# Designing a minibinder for acylphosphatase, side chain by side chain

The target is acylphosphatase from Actinomycetes, possibly a single domain of it.

Target sequence: MRARGSSVLSRGTAVSSRAGQQCPLARDSSSLENVPVPDAACVAKVRGRVQGVGFRWWTRDQLSRLGLTGSARNLDDGSVEVVAHGDPAAIERLLAALRGPHTPGRVDSVEVTRIPG

Starting binder sequence: FNSPRLERLLSLAGEHPEAFRAFMRKAGPHIPRYLRRLLAKARRQGKSKEEVEELLDEFIEDMAEDFVKFLAQ

The two are predicted to dock like this:
Amino acid sequence: MRARGSSVLSRGTAVSSRAGQQCPLARDSSSLENVPVPDAACVAKVRGRVQGVGFRWWTRDQLSRLGLTGSARNLDDGSVEVVAHGDPAAIERLLAALRGPHTPGRVDSVEVTRIPG
Amino acid sequence: FNSPRLERLLSLAGEHPEAFRAFMRKAGPHIPRYLRRLLAKARRQGKSKEEVEELLDEFIEDMAEDFVKFLAQ
């Protein structure tokens, strides 16, 4: 039974011939791109000259810009603990920024632990 | 807005004026930028005066902690 009964999918033939919606067959490559991705979480331990240099404030700003929730706190061993929760792609951008050239101070290492969902 | 944490920070800064100035040069751009974003978000979320004061008190506590770490370097 085709879904031609004036459904939105049928009307897509005028616009969406380039989309993979014409066929009800399972799992074209486009259907993988449409799968919802659940939120993720991580804990990153950041070592270096990262306390007393504005690093926590910069990190909190990055969390906000990326739409993540989380925290940044100083640990007794001189490192900063960063907790992030939200979109997995945004978490990857955060981790790249922590290792990037724009941090205050100097980041020597970033050790990442994923928190199981 | 009376905060014991603010009084403590101001006392530390007064005891170490050149160090506080150096701290603000190193950390400074990120602190005002974060504060502005924090307050703008609180306004968008309709936070009460009491909730904003709590956020500010936490901010001051964190800044004092970082300044103490700066002094220890």

All structures and binding outcomes here are computed predictions, untested at the bench.

## Helix 2 and the target's charged residues

The first step makes the binder substitutions E15R and K26E, and predicted binding is improved. On helix 2, K26 puts a positive charge near the target's R49. E26 replaces that pairing with a salt bridge and also rests against target V53, while binder D66 gains a hydrogen bond to the backbone of target G54. The charge match may help, but position 15, which has no lasting target contact, changes too. Both substitutions enter the parent sequence, the best design so far and the basis for the next step.

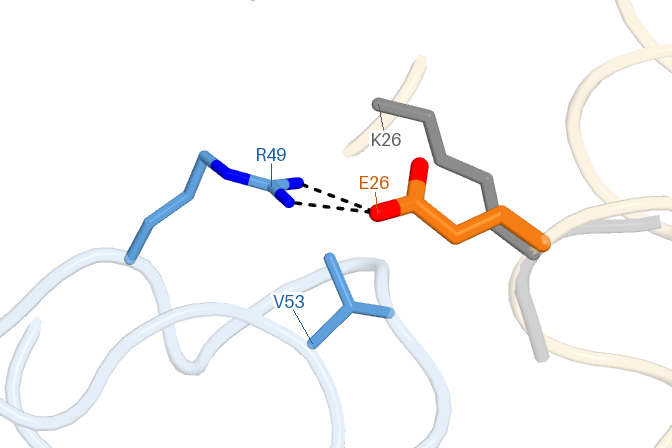
K26E, with the old side chain in gray, the new one in orange, and target R49 and V53 in blue. Here and below, any dashes link polar atoms that lie close in one sampled model; the discussion ignores those that don't recur across predictions.

With R37I and K41H, the design is expected to be a weaker binder. Binder R37 forms a salt bridge with target D61 and lies against S64 and R65 on the same target helix. The shorter, uncharged isoleucine only grazes D61 and R65. Position 41 makes no steady contact either way, so losing the arginine is the likelier cause. The parent sequence stays.

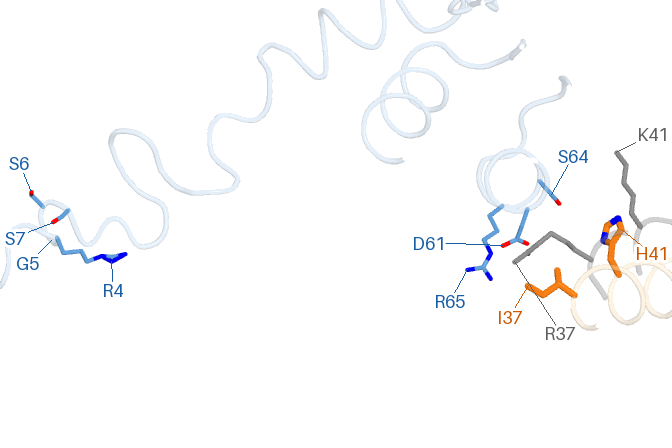
R37I and K41H, with target D61, S64, R65 and the stretch from R4 to S7.

## Around the target's Q51–G54 loop

Next come A27I, K69E and F70Y, which make the design far less likely to bind, by the model. In the parent sequence, these positions all face one target loop: A27 sits against V53, K69 meets Q51, and F70 brushes G52. The variant cannot be placed reliably, so its contacts are unknown. A branched isoleucine may crowd a spot where alanine fits, though the other substitutions could also be responsible. None is kept.

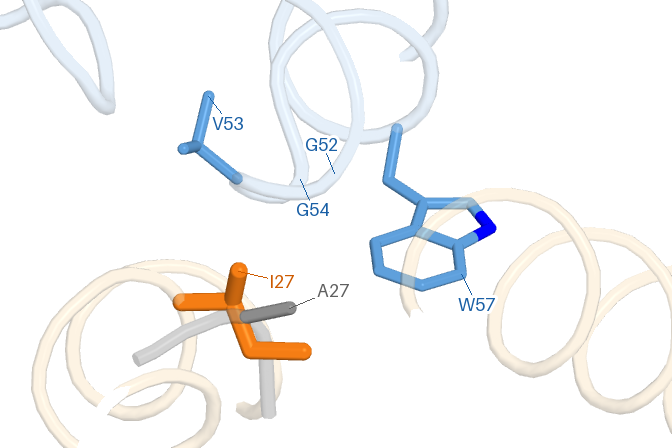
A27I beside target G52, V53, G54 and W57.

Combining F23A, R33Y and E65P sharply reduces predicted binding, and the set is dropped. Beforehand, binder F23 touches target W57 and binder R33 touches target D61. Binder E65 makes a salt bridge to target R56 and a hydrogen bond to target N74. No dependable complex emerges afterward. Proline is a plausible culprit, since it removes the carboxylate and lacks the backbone NH that a helix uses, but it is not tested alone.

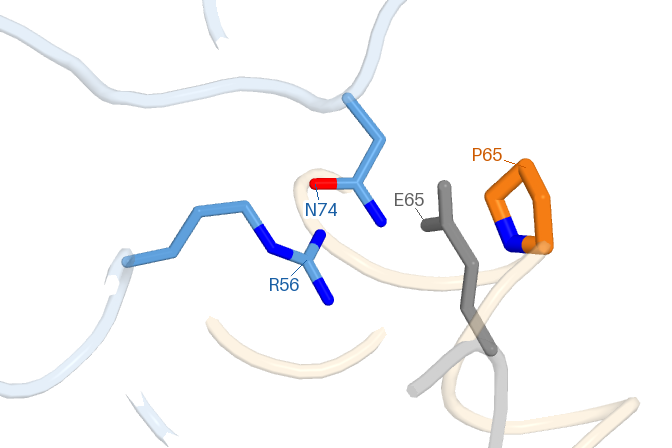
E65P with target R56 and N74.

The pair H30L and E65T is expected to give a much weaker binder. The parent's H30 lies against target W58 and P104, and leucine replaces its polar ring with plain hydrocarbon. Threonine has neither the charge nor the reach that E65 brings to target R56 and N74, and it is less comfortable in a helix. Either change might explain the result, as the variant's position on the target is uncertain. Both are discarded.

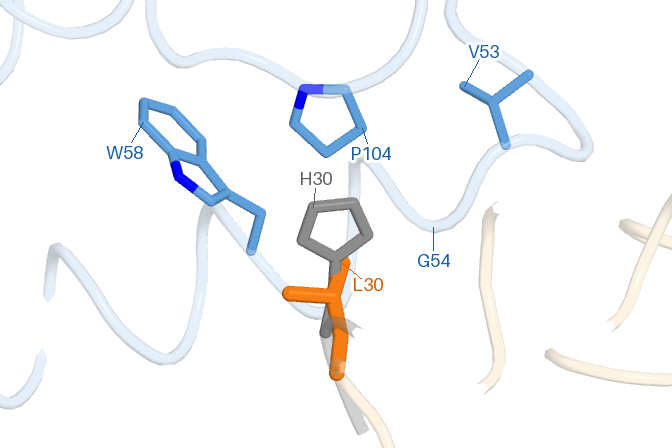
H30L among target V53, G54, W58 and P104.

## Helices 2 and 3 around the target's W57

The following step introduces P32A and V68L, and predicted binding is greatly improved. Neither position holds a steady target contact before or after, yet the interface shifts. Binder D62 and D66 now press against target W57, and binder H30 reaches target G54. Meanwhile, binder F59 eases away from W57, and D66 loses its hydrogen bond to the G54 backbone.

One reasonable inference is that replacing a proline inside helix 2 with helix-friendly alanine helps position the neighboring side chains. Leucine also favors helices more than valine does, so the credit cannot be divided. Both join the parent sequence.

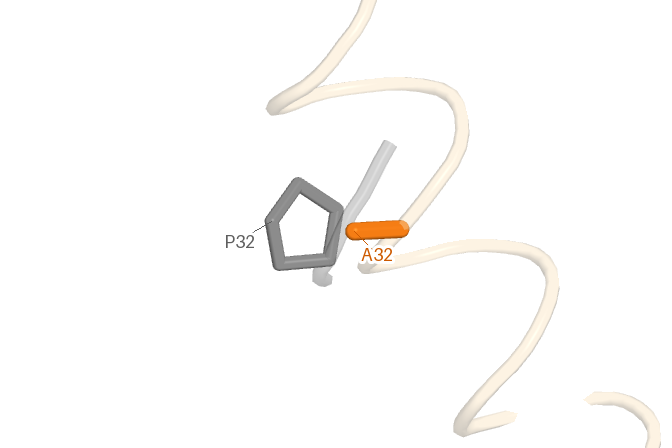
P32A, with no target residue near enough to be drawn.

After Y34Q, R44Q and F70Y, the model finds the design much less likely to bind. Q34 keeps the tyrosine's contacts with target W57 and R60, even adding a hydrogen bond to the R60 backbone. Y70 meets target G52 as F70 does, and position 44 stays out of steady contact. Elsewhere, binder A27 loses target V53 and binder H30 loses target G54 and P104, though new contacts form with target W57 and S64. Glutamine may be a poor replacement for a broad aromatic ring, or the hydroxyl added at 70 may be unwelcome. The parent sequence is retained.

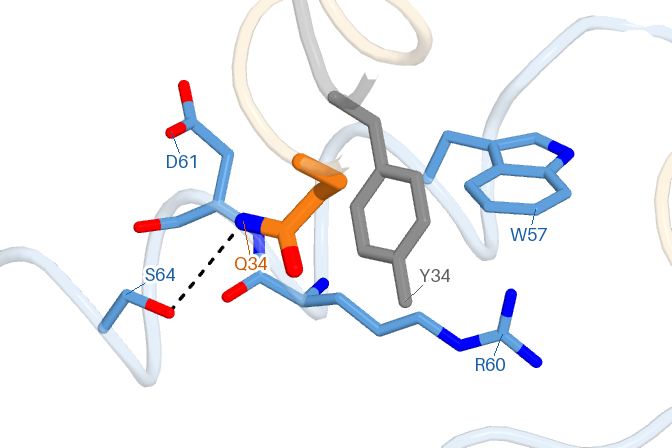
Y34Q with target W57, R60, D61 and S64.

A27R, Q45K and F59Y together bring a large reduction in predicted binding and are not adopted. In the parent sequence, A27 nestles against target V53, F59 skims target W57, and Q45 has no regular partner. The variant has no trustworthy placement. As with isoleucine earlier, a larger residue at 27 accompanies a steep decline, suggesting that space there is tight, although neither step isolates it.

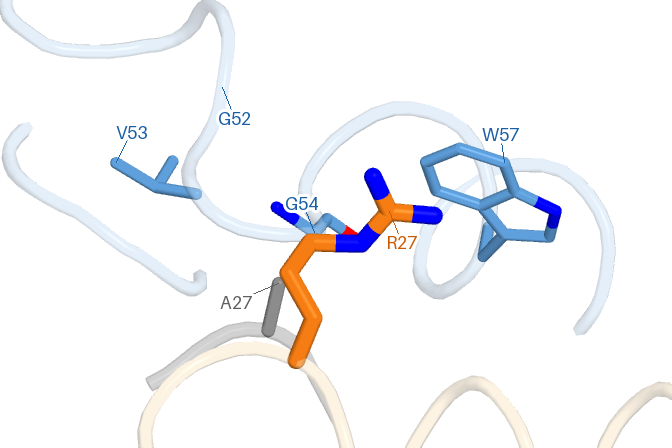
A27R, with the variant overlaid on the earlier design's pose, near target G52, V53, G54 and W57.

## The edge by the target's R49 and W58

E26R and R44Q leave predicted binding essentially unchanged, so the parent sequence stands. R26 gives up the salt bridge to target R49 but still leans on target V53, and position 44 remains uninvolved. Binder F23 and A27 lose their contacts with the target loop, while contacts around target W57 rearrange. Tolerance of a full charge reversal suggests that this salt bridge is dispensable here.

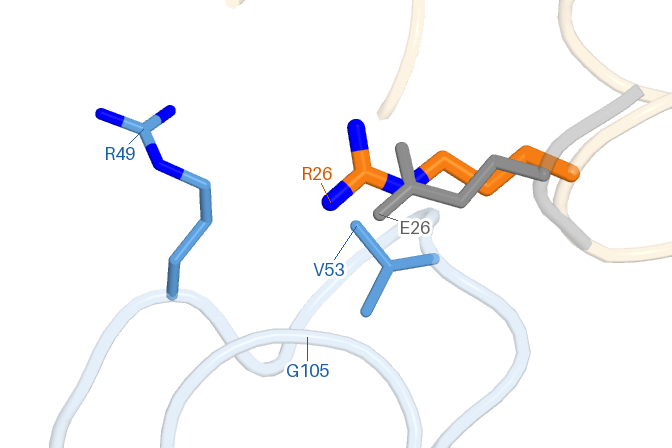
E26R near target R49, V53 and G105.

A variant carrying F1M, F23Y and E26K is less likely to bind, by the model, and is set aside. K26 keeps target V53 and loses the bridge to target R49. Y23 preserves the contact with target G52 and adds a hydrogen bond to target W57, while position 1 has no steady partner. Binder A27, H30 and D66 lose packing against target V53, G54 and W57, respectively. Since arginine is tolerated at 26, positive charge alone is an unconvincing explanation, and the new tyrosine may contribute.

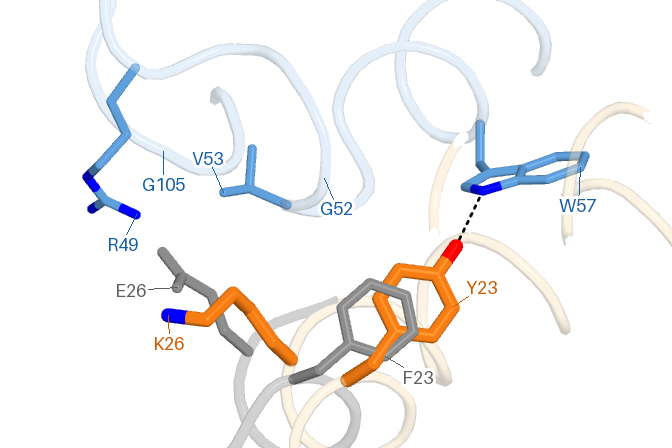
E26K and F23Y with target R49, G52, V53, W57 and G105.

The next step combines H16Y, H30N and F59A, and the result is expected to be a stronger binder. Where H30 touches target G54, W58 and P104, the smaller N30 touches only W58. A59 settles against target W57, which the bulkier phenylalanine hardly meets, and position 16 has no lasting contact. Binder Y34 gains target D61, binder R37 gains target S64, and binder D66 trades packing against W57 for a hydrogen bond to it. Trimming bulk may let the helices seat better, though no single substitution can claim the gain. All three pass into the parent sequence.

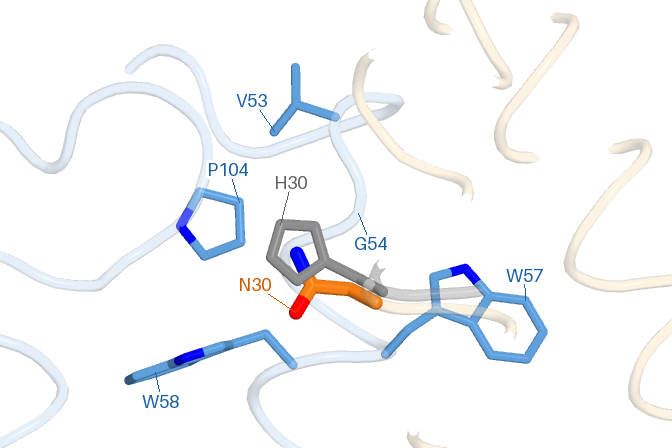
H30N with target V53, G54, W57, W58 and P104.

## The target's R56–W57 patch and the wider binder surface

With E65D and D66Y, predicted binding is heavily reduced. In the parent sequence, E65 and D66 each form a salt bridge with target R56 and a hydrogen bond with target N74, and D66 also engages target G52 and W57. The variant finds no reliable binding arrangement. Shortening one acid and replacing the other with a large neutral ring probably disrupts this network. Neither substitution is kept.

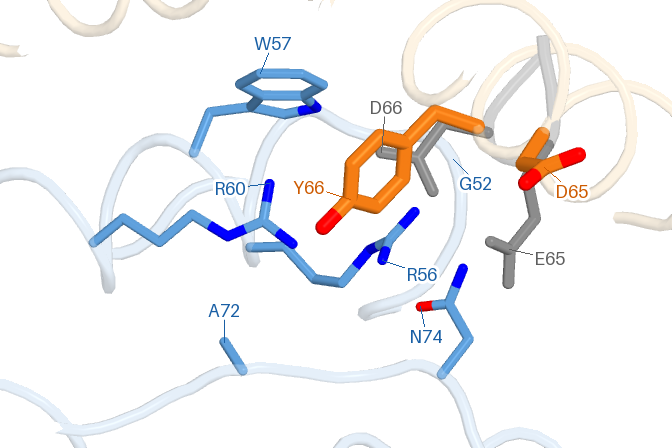
D66Y and E65D, with the variant overlaid on the earlier design's pose, near target G52, R56, W57 and N74.

E26I, N30H and K49R yield a design about as likely to bind as its parent, by the model. I26 keeps target V53 without the salt bridge, and H30 adds target W57 and P104 to its W58 contact. Binder A27 loses V53, and the binder's own position 49 has no steady contact. Gains and losses may cancel, or these positions may simply be permissive. The parent sequence does not change.

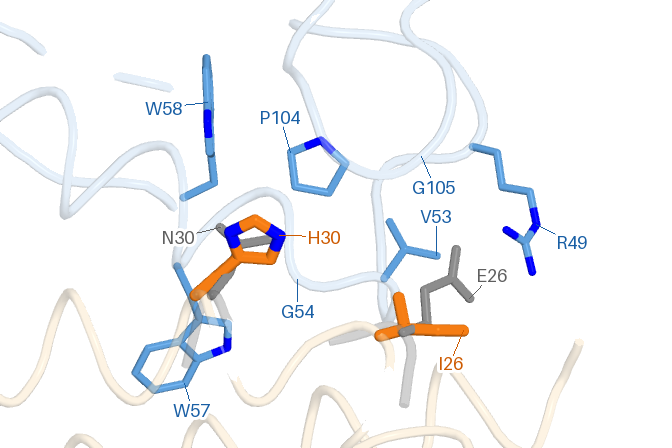
N30H and E26I with target R49, V53, W57, W58 and P104.

Introducing A27H, Y34I and L35K is expected to make a far weaker binder. The parent's A27 meets target V53, its Y34 spreads across target W57, R60 and D61, and its L35 lightly touches W57. The new contacts cannot be established. Crowding at 27, loss of the ring at 34 and a charge at the formerly hydrophobic position 35 are all plausible causes. The set is rejected.

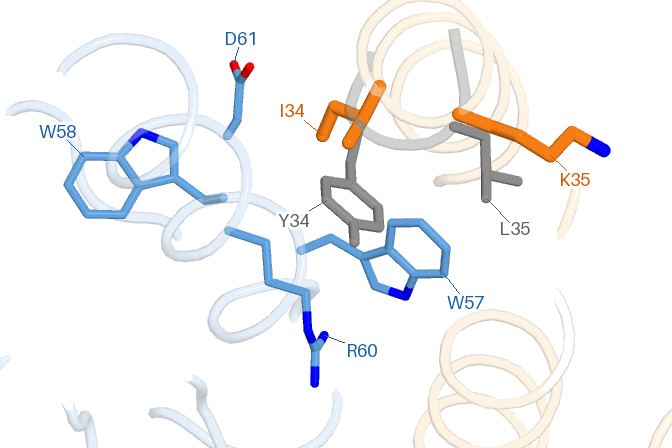
Y34I and L35K with target W57, W58, R60 and D61.

For E7R and K49R, predicted binding holds roughly level. Neither binder position has a persistent target contact with either side chain, which fits the neutral result. The parent sequence carries on without them.

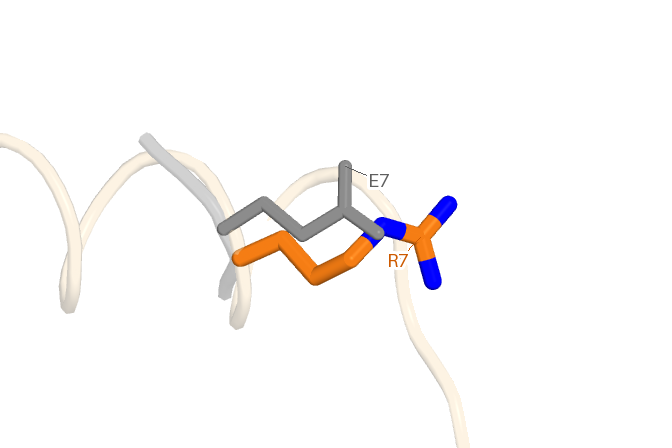
E7R, with no target residue close enough to appear.

D62E and M63L reduce predicted binding and are left out. E62 preserves the aspartate's salt bridges to target R56 and R60, its backbone hydrogen bond with R56 and its contact with target W57, but no longer packs against R56. L63 only grazes W57, where the flexible methionine makes full contact. Binder Y34 and E65 also lose packing against target D61 and N74, respectively. With charge and hydrophobic character conserved, side-chain shape is the likely issue.

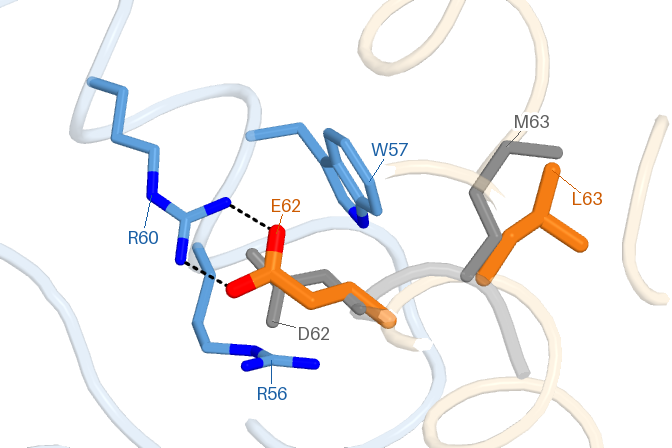
D62E and M63L with target R56, W57 and R60.

## The whole interface

The best design carries E15R, H16Y, K26E, H30N, P32A, F59A and V68L. It is expected to be a far stronger binder than the starting design, and its interface is modeled with confidence.

Final binder sequence: FNSPRLERLLSLAGRYPEAFRAFMREAGPNIARYLRRLLAKARRQGKSKEEVEELLDEAIEDMAEDFLKFLAQ

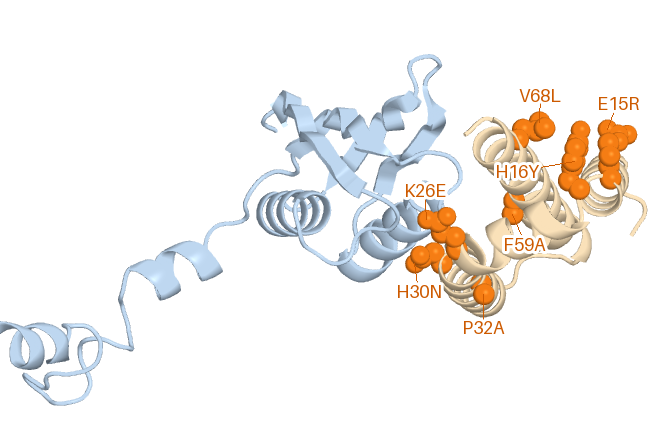
The final complex, with the target in pale blue, the binder in pale orange, and side chains that differ from the start as orange spheres.

The predictions favor a binder that surrounds target W57 with well-fitted, largely hydrophobic side chains: I31, an aromatic Y34, a small A59 and a flexible M63. Beside them, they favor the acids D62, E65 and D66 around target R56, R60 and N74, and a long, positive R37 opposite target D61. Along the target's Q51–G54 loop, they favor keeping binder position 27 small and retaining F70. Positions 26 and 30 look more forgiving, accepting glutamate, arginine or isoleucine at the first and asparagine or histidine at the second.

Because the substitutions come in groups, these preferences are inferences. On that footing, the predictions favor helix-friendly residues at binder positions 32 and 68, even without direct target contact. They argue against proline at 32 or 65, bulk at 27, loss of the ring at 34, and removal or resizing of the acids that face target R56.